Mutating a nanobody against a DinB family protein from Exiguobacterium

The nanobody covers a surface of this Exiguobacterium DinB family protein where a loop runs alongside helices. The loop offers exposed backbone and nonpolar side chains, while the helical part mixes aromatic residues with glutamates and histidines. All the structures and binding outcomes here are computed predictions, and none has been measured in the lab.

Target sequence: MPDKTNTLHLFSTYLEWLDSLIDIDEATWDTPLATGKWSMKAIILHMTNWDDYLMRETVPALQTGREVVFPEFDAFNQRAIDQVERGISSHDVLAEARSTRQTLIESIERRGTLSADAEATLFHILEEFIEHDRHHEHQIDTFLHRSGQEKPS

Starting nanobody: QVQLQESGGGLVQAGGSLRLSCAASGGLIKFNAMAWFRQAPGKAREFAAGIDVERGSTDYEDSVKGRFTISRDNAKNTMYLQMNSLKPEDTAVYYCAAGLGLIDEDPFAEKYLKYWGKGTQVTVSS

A model of the two together, with the target as the first chain:
């Protein structure tokens, strides 16, 4: 039980990291991290799209004892790039990311009684997504440091 | 609880072949990133081969390219490592590892593979 509480806490620290990005200028948000790589907008929308998928598909599947099925990764991940191309402000990217993660955490807290397998599966998925968070946070933090847009720390 | 079970290890003469299997059981998820790591006596555990199940793409450590082939049976959630032209240097404990494959750039890094088997010994005699 302490490990599950800690896992949910770690999953929520993404919200604090998102708050650290509030004062980063729009031009920086739109700049690809490197040639041929995604921008901050694309990366954070990508994380938001996965949070939405977990909330809408994964948690309900586990509540009914169904196997978790993830979408084809390349097609799913293209969504974030398409959203950037259609135009979205950094403010809206942050607002959507924060709201979606918070809603996902609430849905996990309200999941009810799951089977032992479903509960274990849920928390292993969360551990993988925490590593996914850390990977992208590190990419963005490194980019901001190089571009002189360092967060206070 | 998800469990990974290796099988197929053993003793073989140099130049011979072995086929390792890794079966996943328990849990309500299929893994997209699966890999074999190996640890020779007195050495650090190192990546040997990996497969991105959805894309079917594979990656190999340089010393095993052309000799080892990783594959997966999606219906059985089972991964295989066909090891041909075995050398004494291939002697190691072989571990299977698995994860969701969320990190496209480095899906087989140990930190992204949350599930590990107990290992199976492969010994290649000269």
């Amino acid at each position: 039980m302490p490990d599950k509480t800690n896992t949910l806490h770690l999953f929520s620290t993404y919200l604090e990291w998102l708050d650290s990005l509030i004062d980063i200028d729009e031009a920086t948000w739109d700049t690809p991290l490197a040639t041929g790589k995604w921008s901050m907008k694309a990366i954070i929308l990508h994380m938001t799209n996965w949070d939405d998928y977990l909330m809408r598909e994964t948690v309900p599947a586990l509540q009914t004892g169904r196997e978790v099925v993830f979408p084809e990764f390349d097609a799913f991940n293209q969504r974030a790039i398409d959203q950037v191309e259609r135009g979205i402000s950094s403010h809206d990217v942050l607002a959507e990311a924060r709201s979606t993660r918070q809603t996902l955490i609430e849905s996990i807290e309200r999941r009810g009684t799951l089977s032992a397998d479903a509960e274990a599966t849920l928390f292993h998925i969360l551990e993988e997504f925490i590593e996914h968070d850390r990977h992208h946070e590190h990419q963005i933090d490194t980019f901001l440091h190089r571009s002189g847009q360092e967060k206070p720390s | 609880q998800v469990q990974l079970q290796e099988s197929g290890g053993g003793l073989v003469q140099a130049g011979g072949s072995l086929r390792l299997s890794c079966a996943a059981s328990g849990g309500l998820i299929k893994f997209n990133a699966m890999a074999w790591f190996r640890q020779a006596p007195g050495k650090a555990r190192e990546f040997a081969a990996g497969i991105d199940v959805e894309r079917g793409s594979t990656d190999y450590e340089d010393s095993v390219k052309g000799r080892f082939t990783i594959s997966r049976d999606n219906a059985k959630n089972t991964m295989y490592l066909q090891m041909n032209s075995l050398k004494p240097e291939d002697t190691a404990v072989y571990y299977c590892a698995a994860g969701l494959g969320l990190i496209d750039e480095d899906p087989f890094a140990e930190k992204y593979l949350k599930y590990w088997g107990k290992g199976t010994q492969v010994t290649v005699s000269s």

Residues are numbered sequentially along each chain, not by an antibody scheme. At the start, the binder's CDR1 lies against the target loop around V68, CDR2 meets target residues E72 to D74, and CDR3 follows the target helix from H124 to Q139. Each round mutates the parent, meaning the best design so far, and is judged against it.

Round 1. With L28->V + I103->L, predicted affinity decreases sharply. In the parent, CDR1 residue L28 nestles among target L62, G65, A118 and T121. Valine keeps the backbone pairing with target V68, but rests only on T121 and no longer hydrogen bonds to it. In CDR3, leucine at 103 still meets target H132 and H135, although nearby binder E105 loses its hydrogen bonds to target H135 and Q139. Valine's shorter reach is a plausible cause, but either mutation could contribute. Neither is kept.

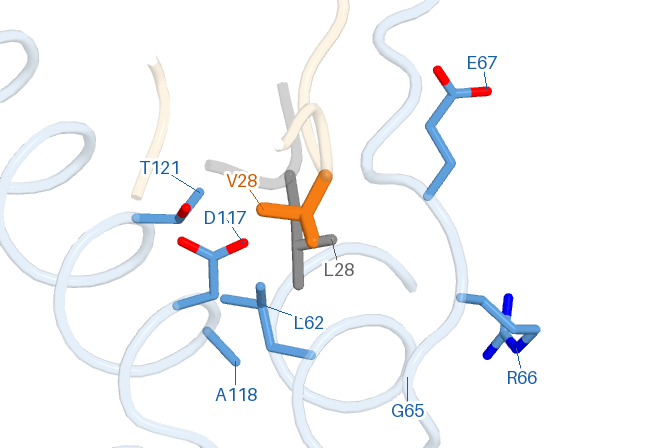
Binder mutation L28->V, with the old side chain in gray, the new one in orange, and target residues including L62, G65, A118 and T121 in blue. Each close-up shows one of several predicted models, with close polar atoms joined by dashes; some don't hold up in repeat predictions, and the text doesn't count them.

Round 2. G27->K + I103->V leaves predicted affinity about the same. CDR1 position 27 is peripheral: glycine grazes target D117 and T121, and lysine only brushes target E67. Valine at 103 retains the contacts with target H132 and H135, while binder L28 loses some of its packing. The pair appears tolerated, and the starting design remains the parent.

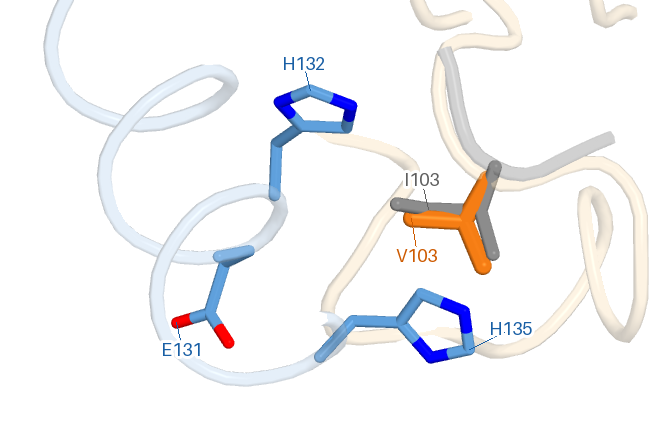
Binder mutation I103->V beside target E131, H132 and H135.

Round 3. K30->P + R55->L is far less likely to bind, by the model. In the parent, K30 of CDR1 leans on target E67, and R55 of CDR2 forms a salt bridge with target D74. The mutant cannot be placed reliably on the target, so its contacts are unknown. Proline may distort CDR1, and leucine cannot form the ion pair, but their effects cannot be separated. Both are dropped.

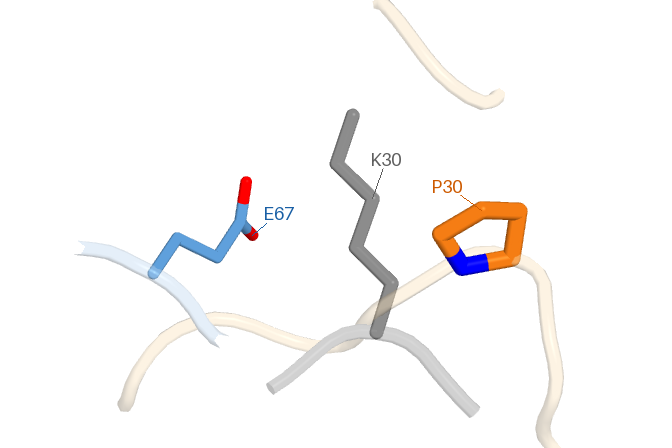
Binder mutation K30->P near target E67, with the variant laid onto the parent's pose.

Round 4. G99->Y is strongly disfavored by the calculation. This CDR3 glycine makes only glancing contact with target E128, whereas tyrosine presses against it. Elsewhere, binder L102 gains contact with target W50, and binder E54 stops packing against target F73. These shifts suggest that making room for the ring disturbs the surrounding fit. Glycine stays.

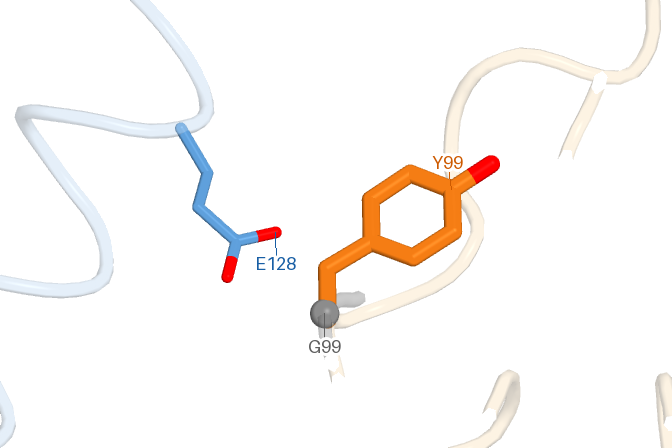
Binder mutation G99->Y next to target E128.

Round 5. E54->Q + L100->Q is expected to be a stronger binder. In CDR2, E54 places a negative charge close to target E72. Glutamine removes that charge, keeps the packing on target E72 and F73, and hydrogen bonds to the target backbone at P71 as well as F73. In CDR3, Q100 makes the same contacts as leucine, with target F70 and E128. Relief of repulsion at 54 is the natural reading, though that mutation is not tested alone. The gain comes despite lost contacts, including the salt bridge from binder R55 to target D74. This design becomes the parent.

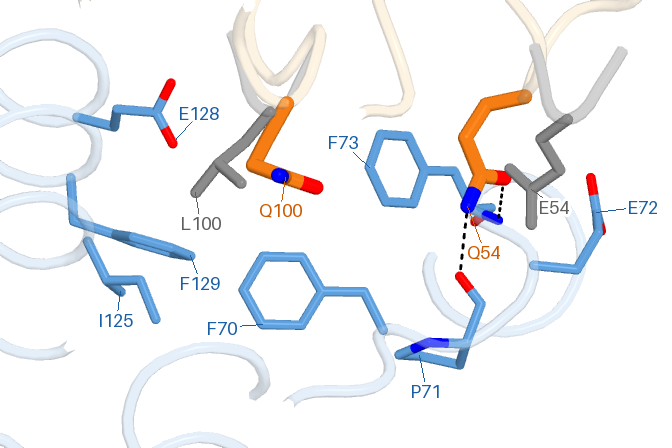
Binder mutations E54->Q + L100->Q among target residues including F70, P71, E72, F73 and E128.

Round 6. The predicted effect of I29->N is strongly negative. CDR1 residue I29 sits on a hydrophobic patch formed by target V68 and I125, and with asparagine the model finds no convincing arrangement of the complex. A polar amide probably gives up water here with little compensation from those nonpolar side chains. The parent is unchanged.

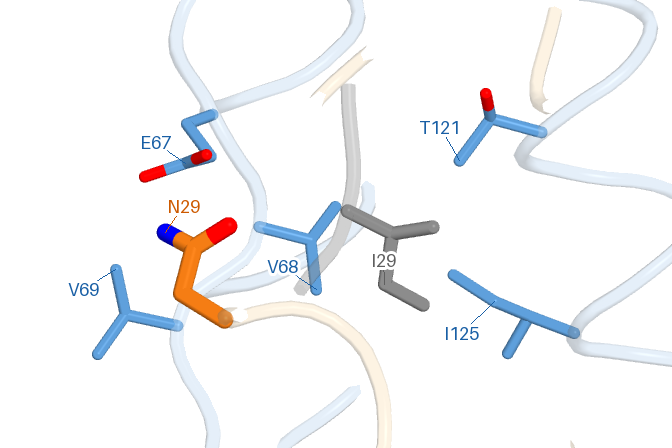
Binder mutation I29->N, overlaid on the parent's pose, near target V68, T121 and I125.

Round 7. E105->R decreases predicted affinity. The CDR3 glutamate hydrogen bonds to target H135 and Q139. Arginine loses those bonds and brings its positive charge near target K37, so the reversal probably costs both polar contacts and electrostatic compatibility. E105 is retained.

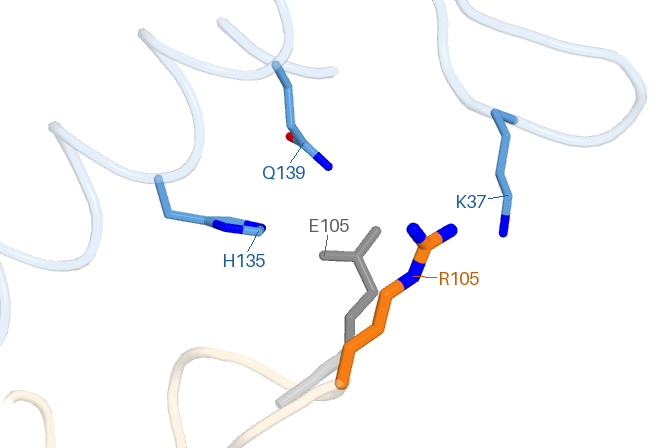
Binder mutation E105->R with target K37, H135 and Q139.

Round 8. G99->S + I103->D is expected to be a much weaker binder. Serine, like glycine, hardly reaches target E128. Aspartate at 103 keeps contact with target H135 but loses H132, and binder K114 loses its salt bridge to target E131. A carboxylate may be unwelcome on this glutamate-rich helix, although a side chain at 99 could also be responsible. Neither is carried forward.

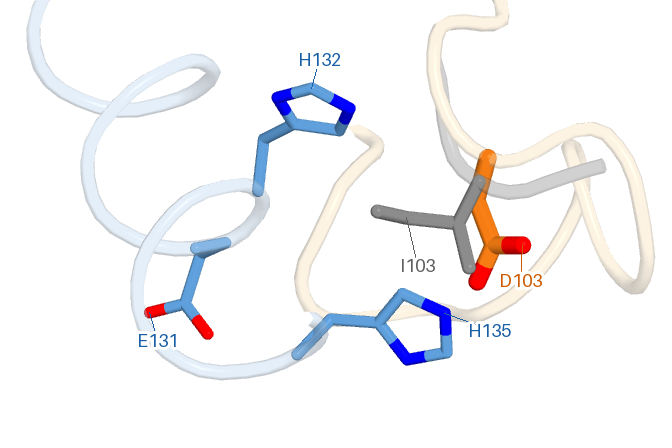
Binder mutation I103->D beside target E131, H132 and H135.

Round 9. With K114->S, predicted affinity increases. The CDR3 lysine lies across target E127 and E128 and forms a salt bridge with E131. Serine gives up that ion pair and settles against target H124 and E128, hydrogen bonding to them through both side chain and backbone. Lysine looks like the obvious partner for an acidic helix, but a small polar residue apparently allows a closer fit that is worth more. S114 joins the parent.

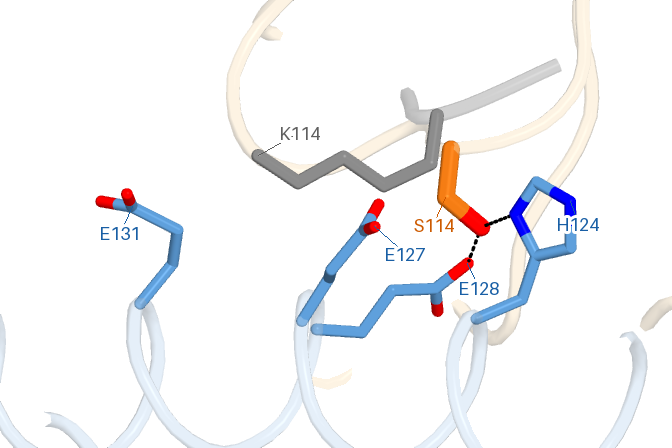
Binder mutation K114->S with target H124, E127, E128 and E131.

Round 10. I29->V + L102->M + Y112->L is favored by the calculation. In CDR3, L102 touches target E128, F129 and H132. Methionine leaves E128, keeps the others and reaches target W50, F70 and F73, an aromatic cluster that should suit its flexible, polarizable side chain. Also in CDR3, L112 keeps tyrosine's contact with target E131 and adds E128. V29 stays on target V68 but lets go of T121 and I125. The broader CDR3 packing plausibly explains the gain, though no single mutation can be credited. All three pass into the new parent.

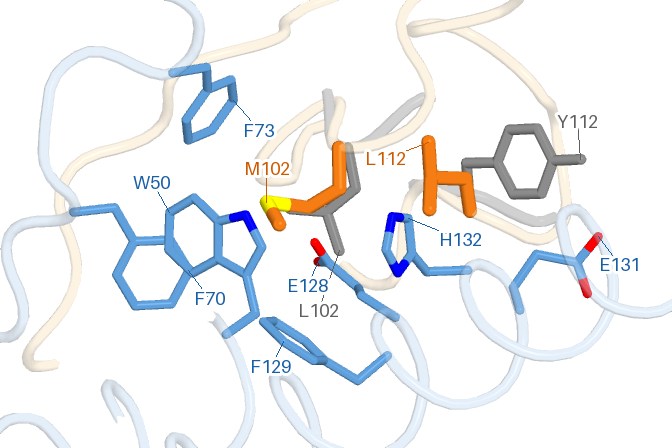
Binder mutations L102->M + Y112->L with target residues including W50, F70, F73, E128 and E131.

Round 11. G99->A + Y115->G makes the design much less likely to bind, by the model. The parent's CDR3 residue Y115 rests against target H124, while G99 skims target E128. The mutant has no dependable predicted placement. Removing the ring, adding a methyl at 99, or both could be to blame, and the pair is discarded.

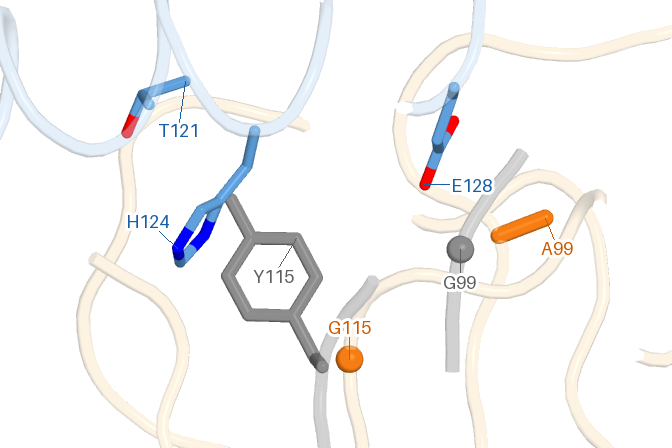
Binder mutations G99->A + Y115->G near target T121, H124 and E128.

Round 12. For G99->V, the predicted effect is large and negative. Valine bears directly on target E128, and its neighbors rearrange: binder Q100 trades target F70 for I125, and binder K30 loses its backbone hydrogen bond to target V68 and its contact with V69. As with tyrosine, added bulk seems to displace the binder's loops. The parent keeps glycine.

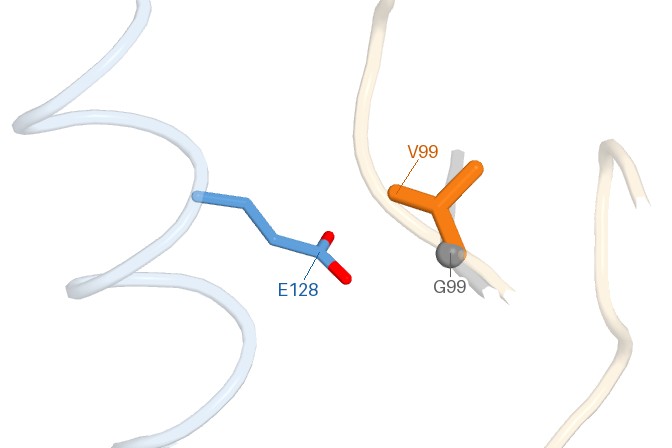
Binder mutation G99->V next to target E128.

Round 13. V29->I + Q100->L, which restores two starting residues, is expected to give a weaker binder. Isoleucine regains target T121 and I125, and leucine adds packing on target I125, E128 and F129. However, binder K30 loses its hold on target V68 and V69, and binder M102 loses target F70. With both new side chains reaching toward target I125, crowding is a possible explanation. More local packing need not improve the whole interface, and V29 and Q100 stay.

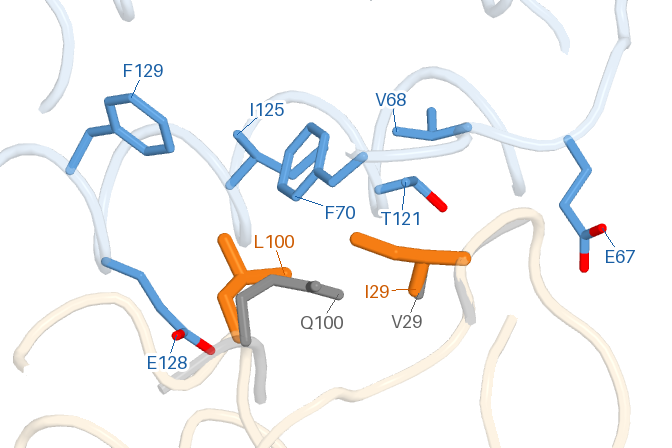
Binder mutations V29->I + Q100->L among target residues including V68, F70, T121, I125 and F129.

Round 14. Predicted affinity decreases with S57->T + I103->V + L112->Y. Neither residue at CDR2 position 57 makes lasting contact with the target. Valine at 103 keeps target H132 and H135 but loses E131, which isoleucine reaches in this parent, and tyrosine at 112 keeps target E131 but loses E128. Thinner packing along the helix is the likely cost. The parent stands.

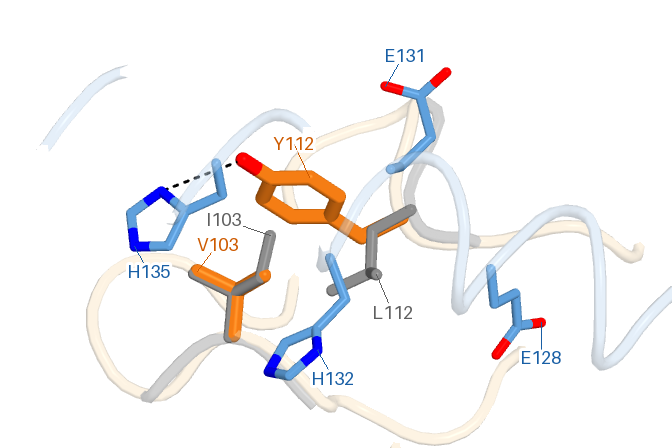
Binder mutations I103->V + L112->Y with target E128, E131, H132 and H135.

Round 15. Y115->G on its own is heavily disfavored by the calculation. Once the ring that lies against target H124 is gone, the model cannot settle on a bound complex. Lost packing and a more flexible backbone may both contribute. This mutation could account for round 11 by itself, leaving the effect of alanine at 99 unresolved. Y115 is kept.

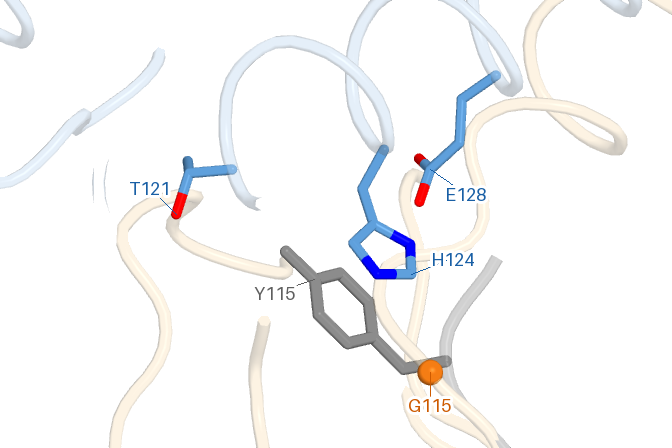
Binder mutation Y115->G, superimposed on the parent's pose, near target T121, H124 and E128.

Round 16. The predicted effect of D106->E + L112->Y is negative. CDR3 position 106 has no consistent target contact with either acid. Tyrosine at 112 again loses target E128, and binder I103, though unchanged, slips off target E131. Together with round 14, this points toward leucine at 112, although the position never changes alone. Neither mutation is kept.

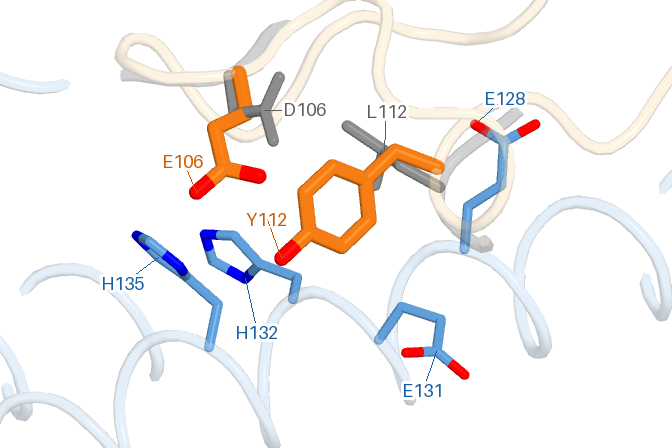
Binder mutations D106->E + L112->Y with target E128, E131, H132 and H135.

The best design is the one from round 10, carrying I29->V + E54->Q + L100->Q + L102->M + Y112->L + K114->S. It is expected to be a far stronger binder than the start, and its interface is modelled with confidence.

Final nanobody: QVQLQESGGGLVQAGGSLRLSCAASGGLVKFNAMAWFRQAPGKAREFAAGIDVQRGSTDYEDSVKGRFTISRDNAKNTMYLQMNSLKPEDTAVYYCAAGQGMIDEDPFAEKLLSYWGKGTQVTVSS

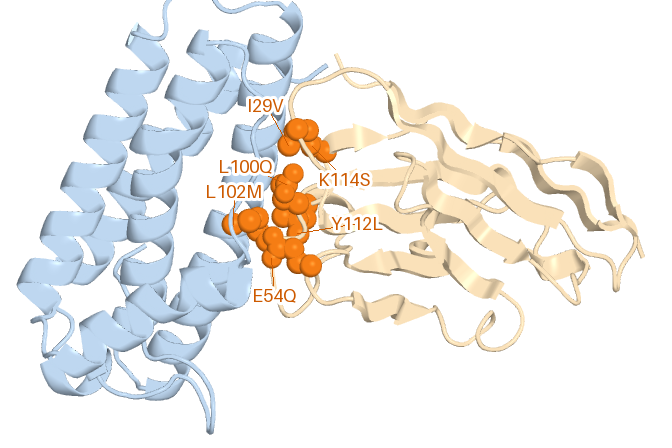
The whole final complex, with the target in pale blue, the binder in pale orange and the side chains that differ from the start as orange spheres.

Along the target loop, the predictions favor a CDR1 that pairs its backbone with target V68, supported by leucine at binder position 28 and a nonpolar residue at 29. Beside target E72, they favor a design with neutral glutamine at 54, hydrogen bonding to the target backbone. The preferred CDR3 has glutamine at 100 against target F70, methionine at 102 in the aromatic cluster, and isoleucine at 103 and leucine at 112 along the helix, though these preferences, like those at 28 and 54, come from combined mutations. Single mutations give firmer support to glycine at 99, glutamate at 105 for target H135 and Q139, serine at 114 for target H124 and E128, and tyrosine at 115 against target H124.

The predictions disfavor bulk at binder position 99, asparagine at 29, arginine at 105 and glycine at 115. With less certainty about the individual cause, they also argue against shortening 28, putting proline at 30 or placing an acid at 103.